Scientist: The target is a LexA family protein from Enterobacteriaceae: RREVSALTDARKTLAYDFFRILRAPHEYVVRNRPSTFFVRAAGLSMINAGINDGAILVVDRSLTARHGSIVVALVDGEFTVKILHTYPELLLMPSNPAYKPIRVNPESLEIWGVVTFALNQFSHVHAR

The starting minibinder is: QNNDIGYQMVALKPPEEVTPEELEMYLEVLRLMLQQGIEVPEGIMEVIKYRYGSVEEVLEAMEANFGDLSEEVIERARKVWEEFQ

In silico complex, binder last:
Amino acid sequence: RREVSALTDARKTLAYDFFRILRAPHEYVVRNRPSTFFVRAAGLSMINAGINDGAILVVDRSLTARHGSIVVALVDGEFTVKILHTYPELLLMPSNPAYKPIRVNPESLEIWGVVTFALNQFSHVHAR
Amino acid sequence: QNNDIGYQMVALKPPEEVTPEELEMYLEVLRLMLQQGIEVPEGIMEVIKYRYGSVEEVLEAMEANFGDLSEEVIERARKVWEEFQ
Repeated sequence: RREVSALTDARKTLAYDFFRILRAPHEYVVRNRPSTFFVRAAGLSMINAGINDGAILVVDRSLTARHGSIVVALVDGEFTVKILHTYPELLLMPSNPAYKPIRVNPESLEIWGVVTFALNQFSHVHAR
Repeated sequence: QNNDIGYQMVALKPPEEVTPEELEMYLEVLRLMLQQGIEVPEGIMEVIKYRYGSVEEVLEAMEANFGDLSEEVIERARKVWEEFQ
């Protein structure tokens, strides 16, 4: 069973379940496409936006990202969570002074989804 | 490298498609939403009620995986369980 592995490999082939049907698979794939994902954050680059290390992000892949959206993006084969800036230049902005903005080439930037909630945990009884 | 995403990405999907490993993430999300007073989406409760027969089973599973629950989380869990058919 490799659903977790498929999600882990989402750097290139974003996690998406599709339904295989002997007759007309394209119709069922469109109908049942999930739009909401739970994604565990790691690191501190967004700490001032309220996203702690180990937080669970609720990500909506049906939303269009805009300037100021917190996004999950794929940059150079790696996922990151940052604030999207679309002007004056295209940047993925951290919310932590210790981290540098990521200048992105529009052709290489893939916005995977828009973060709608961050669910932080207290670590005194954190199992993971 | 600044990888800000762990390896866990779990889709919100029909209850019968959720694996035991993915169910743990659903429980964790539920607990955190209850703790923060965030309205729990119907899709999460569909999975929870498919897999558990009572709110007590849910609370026991949360405690086993994530530790002691506050009274606020317990009360909100009972309310959400009763409100969701």

Colleague: All structures and binding outcomes here are computed predictions, not measurements.

Scientist: What does the first round, p.Ile44Gln in the binder's second helix, do?

Colleague: It is predicted to be neutral. The pose shifts, but glutamine rests against target Phe38 as isoleucine does, so this spot seems to tolerate a polar side chain. The starting design remains the current lead.

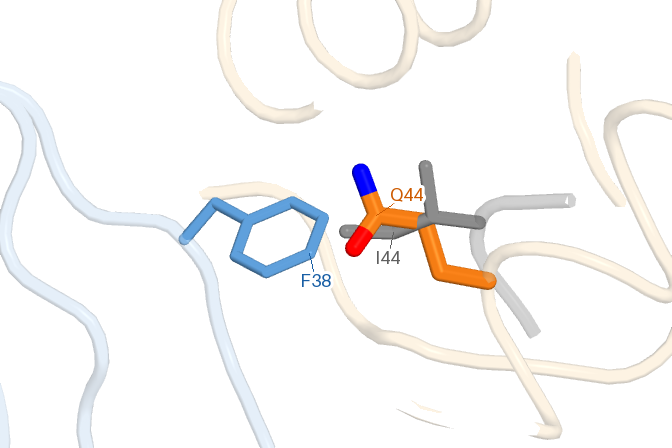
The p.Ile44Gln swap beside target Phe38, with the old side chain gray, the new one orange and target residues blue. In every panel, a dashed line is a polar contact in that particular model; only those that persist from model to model count as bonds in the text.

Scientist: And p.Tyr7Phe in the strand, with p.Leu12Lys in the following loop?

Colleague: The pair is expected to reduce affinity sharply, and no reliable complex emerges. Binder Tyr7 has no stable contact, whereas Leu12 lies against target Thr36 and Phe38. A charge there may be costly, though the swaps aren't separated.

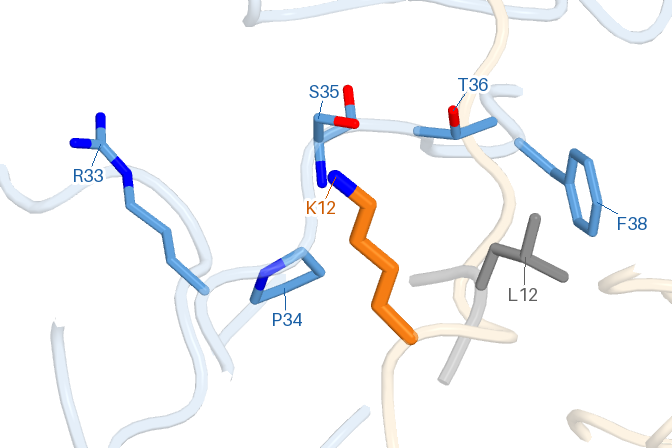
The p.Leu12Lys swap near target Thr36 and Phe38, overlaid on the earlier pose.

Scientist: What about p.Phe66Tyr, in the third helix?

Colleague: It is predicted to be neutral. Phenylalanine makes no lasting contact, and tyrosine only grazes target Ser123 and Val125 in a shifted pose. We keep the current lead.

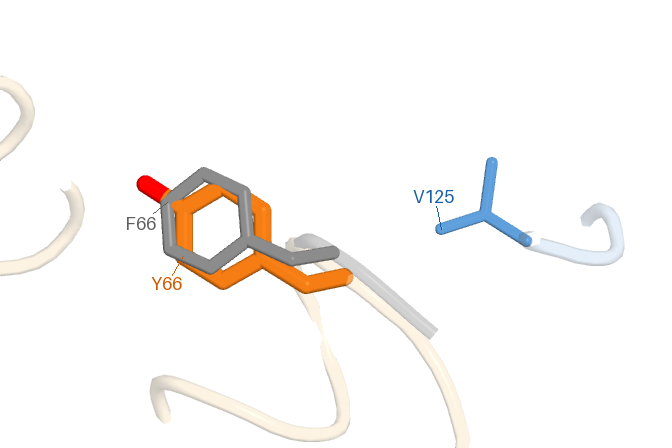
The p.Phe66Tyr swap with target Val125.

Scientist: How does p.Glu22Tyr in the first helix fare?

Colleague: It is predicted to be strongly deleterious, leaving the binder without a dependable placement. Binder Glu22 has no steady partner on the target, so the contacts don't explain this.

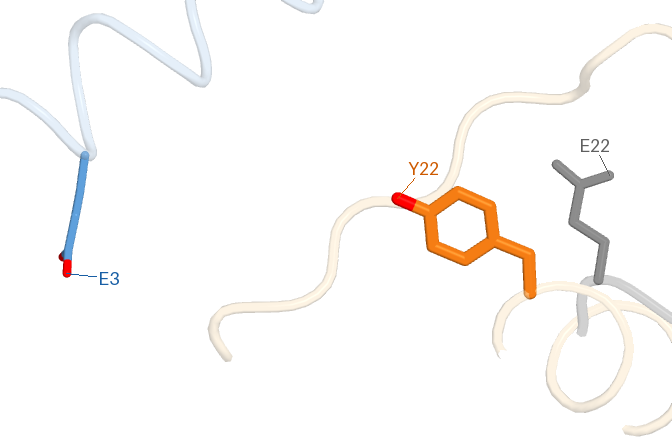
The p.Glu22Tyr swap with target Glu3.

Scientist: Next is p.Gly6Val, in the strand.

Colleague: That is expected to enhance affinity greatly, and becomes the current lead. Glycine pairs its backbone with target Arg40. In the shifted pose, valine instead bonds to the backbone of target Phe79 and nestles among Val39, Val72, Phe79, Thr80 and Val81. Binder Ile5 gives up target Val39 and Val72, so valine, a good strand former, appears to take over this hydrophobic pocket.

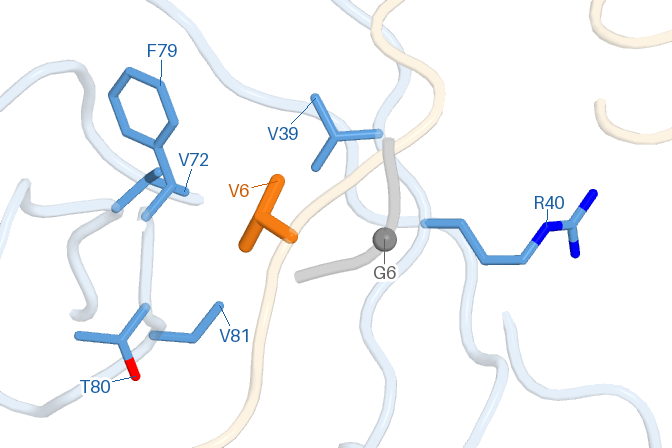
The p.Gly6Val swap among target Val39, Arg40, Val72, Phe79, Thr80 and Val81.

Scientist: What if p.Tyr7Phe comes with p.Ala11Val, in the loop?

Colleague: Together they are predicted to be highly deleterious. Binder Tyr7 now pairs its backbone with target Arg40, and phenylalanine preserves that. At binder position 11, valine keeps target Pro34 but trades Phe37 for Phe18, while binder Tyr26 loses target Phe38. The loop may sit less well, but neither swap can be blamed alone.

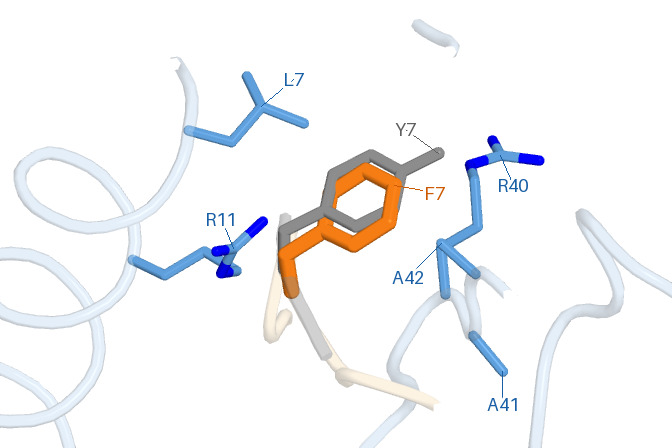
The p.Tyr7Phe swap near target Leu7, Arg40 and Ala42.

Scientist: And p.Leu12Ile with p.Phe84Met, near the binder's end?

Colleague: They are expected to reduce affinity. Isoleucine retains leucine's backbone bond to target Thr36 and its packing on Thr36 and Phe38, and binder position 84 stays out of contact. The contacts leave the cause open.

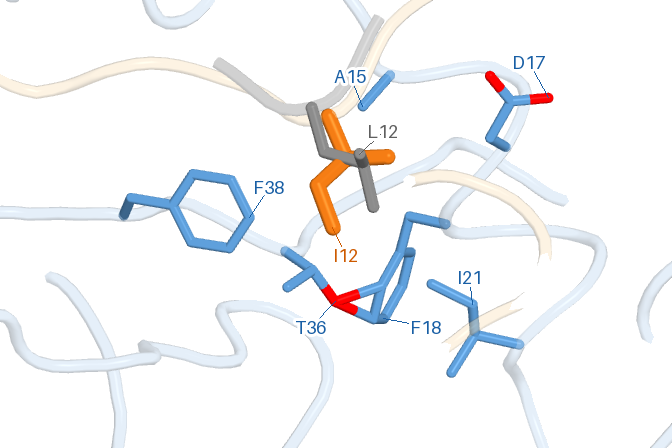
The p.Leu12Ile swap beside target Thr36 and Phe38.

Scientist: How about p.Arg31Trp and p.Glu83Ser, in the first and last helices?

Colleague: The predicted effect is neutral, so neither is kept. Binder Arg31 loses its hydrogen bond to target Gln121, and position 83 engages nothing either way. That bond may be dispensable, or offset as binder Asn2 and Asn3 reach target Ile102 and Tyr99.

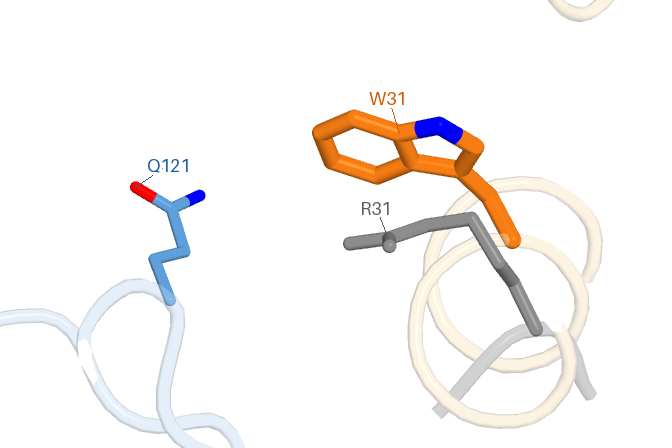
The p.Arg31Trp swap with target Gln121.

Scientist: What happens with p.Met33Phe, in the first helix?

Colleague: Affinity is expected to fall. Methionine touches target Leu119, and the ring reaches Val58 and Phe117 as well, but binder Val29 loses its hold on Leu119. The rigid ring may crowd its neighbor, so more contact needn't mean a better fit.

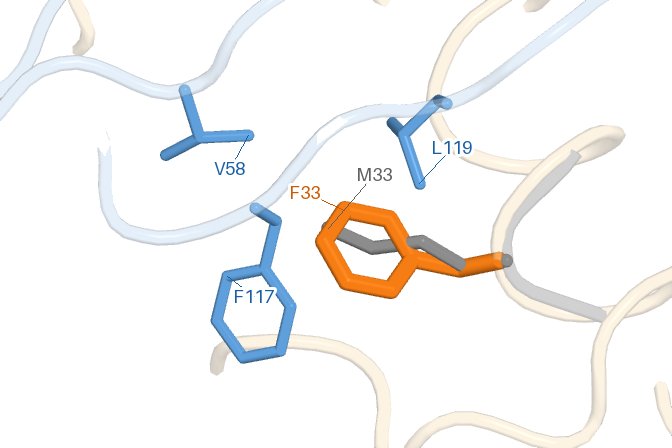
The p.Met33Phe swap with target Val58, Phe117 and Leu119.

Scientist: And p.Gln8Phe, just after the strand?

Colleague: It is predicted to be severely deleterious. Glutamine hydrogen-bonds to target Arg40. Phenylalanine's side chain cannot, and only skims target Phe38, Val39 and Arg40, which suggests the arginine wants a polar partner.

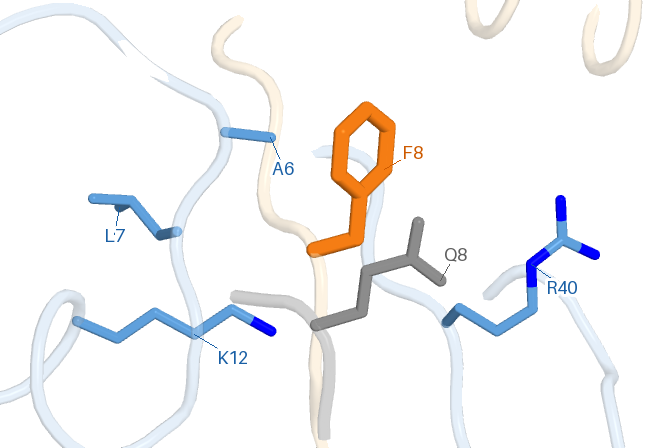
The p.Gln8Phe swap near target Leu7, Lys12 and Arg40.

Scientist: Does p.Glu42Asp, in the second helix, matter?

Colleague: It is predicted to be neutral and isn't carried forward. The charge is conserved, and neither side chain steadily engages the target.

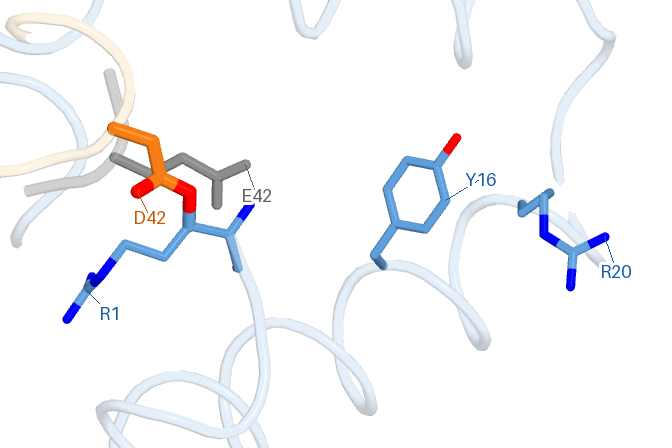
The p.Glu42Asp swap with target Arg1, Tyr16 and Arg20.

Scientist: What does p.Val6Ser do to the strand?

Colleague: A large drop in affinity is expected. The pose shifts, and serine pairs with the backbone of target Arg40, as glycine does, abandoning the pocket around Val72 and Phe79. Binder Asp4 gains a salt bridge to target Lys82, which apparently cannot replace valine's hydrophobic packing.

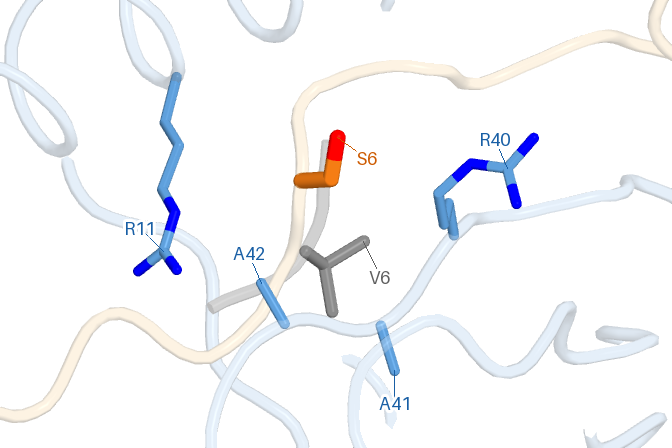
The p.Val6Ser swap near target Arg40, Ala41 and Ala42.

Scientist: Now p.Gln1Asn at the binder's tip, together with p.Ala11Pro?

Colleague: This pair is predicted to be beneficial, and both join the current lead. Asparagine brushes target Tyr99, where glutamine has no stable contact. Proline keeps alanine's packing on target Pro34 and Phe37, and binder Met25 gains target Arg40. Proline may stiffen the loop in a useful shape, but the credit can't be divided.

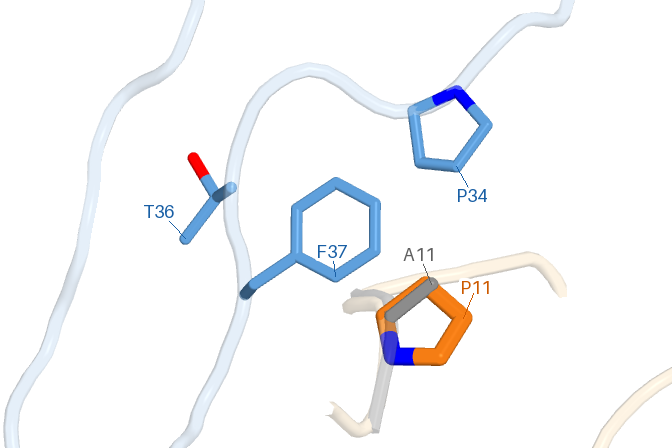
The p.Ala11Pro swap with target Pro34, Thr36 and Phe37.

Scientist: What about p.Met33Gln?

Colleague: It is expected to reduce affinity drastically, with no trustworthy binding arrangement. Glutamine is close to methionine in size but polar, so target Leu119 probably needs a nonpolar partner here.

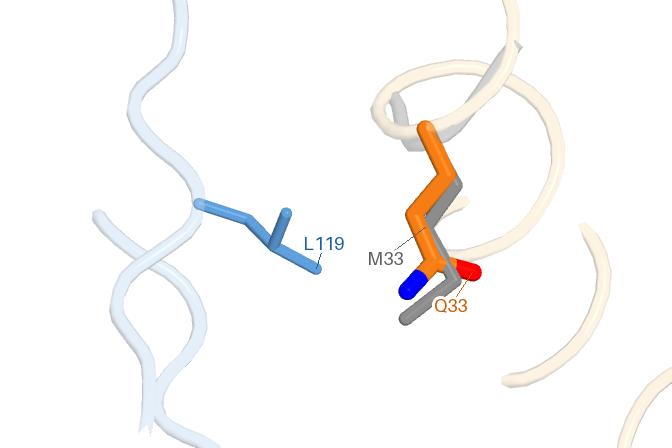
The p.Met33Gln swap beside target Leu119, overlaid on the earlier pose.

Scientist: And p.Leu12Met?

Colleague: The swap is predicted to be deleterious. Methionine keeps the same contacts with target Thr36 and Phe38, so they offer no explanation. Leucine's particular shape may matter, which would also fit the isoleucine round.

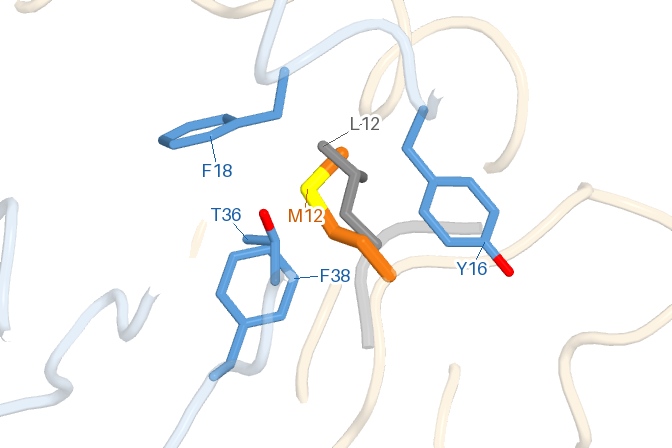
The p.Leu12Met swap with target Phe18, Thr36 and Phe38.

Scientist: How does p.Val6Gln compare with the current lead?

Colleague: It is predicted to be strongly deleterious. Glutamine holds none of valine's contacts, the pose moves, and binder Asp4 loses its grip on the target loop from Gly43 to Ser45. Like serine, it seems too polar for the pocket.

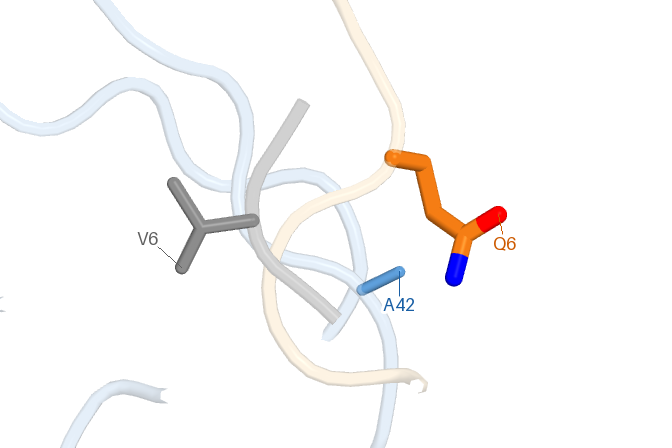
The p.Val6Gln swap near target Ala42.

Scientist: What comes of p.Gln8Met?

Colleague: It is expected to reduce affinity. The hydrogen bond to target Arg40 gives way to glancing contact, and binder Met25 also loses that arginine. As with phenylalanine, a nonpolar side chain seems to serve it poorly.

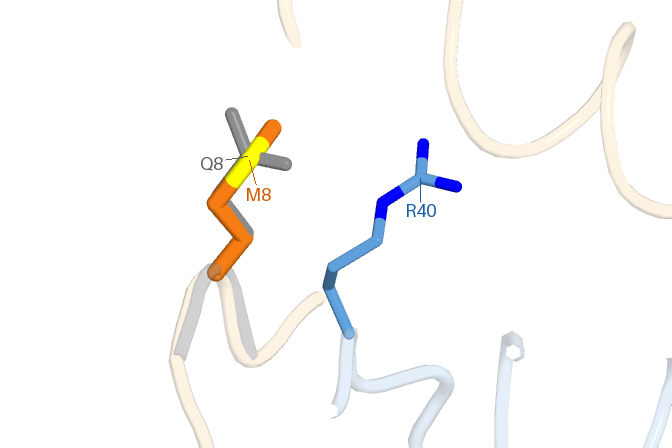
The p.Gln8Met swap with target Arg40.

Scientist: And p.Gln8Asp?

Colleague: That one is expected to enhance affinity, and it becomes the current lead. Aspartate still lies against target Arg40 and replaces glutamine's hydrogen bond with a salt bridge. Matching the positive charge probably accounts for the gain.

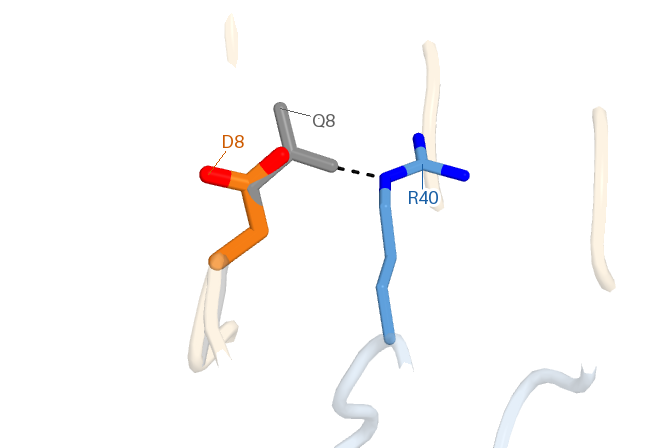
The p.Gln8Asp swap with target Arg40.

Scientist: What of p.Val10Phe and p.Val40Ile, both in loops?

Colleague: They are predicted to be highly deleterious, and no convincing complex forms. Binder Val10 pairs its backbone with target Phe38, while binder Val40 has no steady contact. A bulky ring could disturb that pairing, though the swaps aren't tested apart.

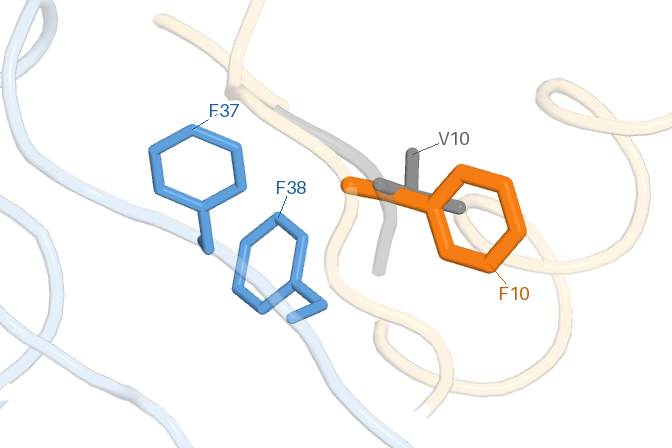
The p.Val10Phe swap near target Phe37 and Phe38, overlaid on the earlier pose.

Scientist: Which design comes out best overall?

Colleague: The one carrying p.Gln1Asn, p.Gly6Val, p.Gln8Asp and p.Ala11Pro, with a confidently modelled interface and far better predicted binding than the start: NNNDIVYDMVPLKPPEEVTPEELEMYLEVLRLMLQQGIEVPEGIMEVIKYRYGSVEEVLEAMEANFGDLSEEVIERARKVWEEFQ

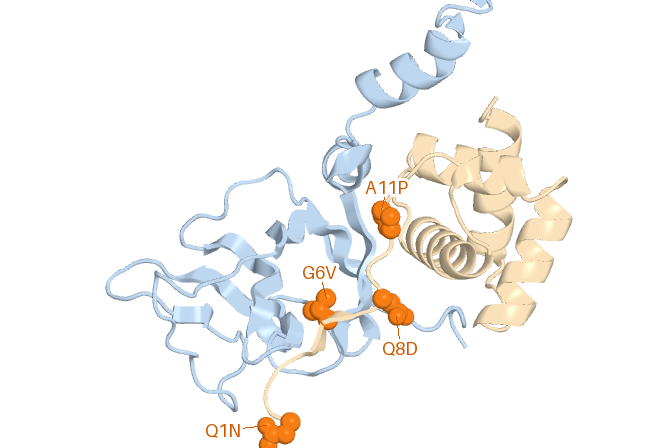
The final complex, with the target pale blue, the binder pale orange and the changed side chains as orange spheres.

Scientist: So what does this target want from a binder?

Colleague: The predictions favor an extended segment whose backbone pairs with target Thr36, Phe38, Arg40, Ala42 and Phe79. Along it, binder position 6 wants a compact hydrophobic side chain, valine here, for the pocket of target Val39, Val72, Phe79 and Val81. Position 8 prefers aspartate facing target Arg40, and position 12 prefers leucine against Phe38. Proline suits position 11, though its benefit is only seen alongside Asn1.

The binder's first helix supplies a hydrophobic face, with Met25, Val29, Leu32 and Met33 covering target Phe38, Ile56 and Leu119, while binder Glu28 forms another salt bridge to Arg40.

The predictions argue against polar residues at binder positions 6 and 33, nonpolar ones at 8, a ring at 33 and tyrosine at 22. Lysine at 12 and phenylalanine at 10 are suspect, but each is seen only in a pair.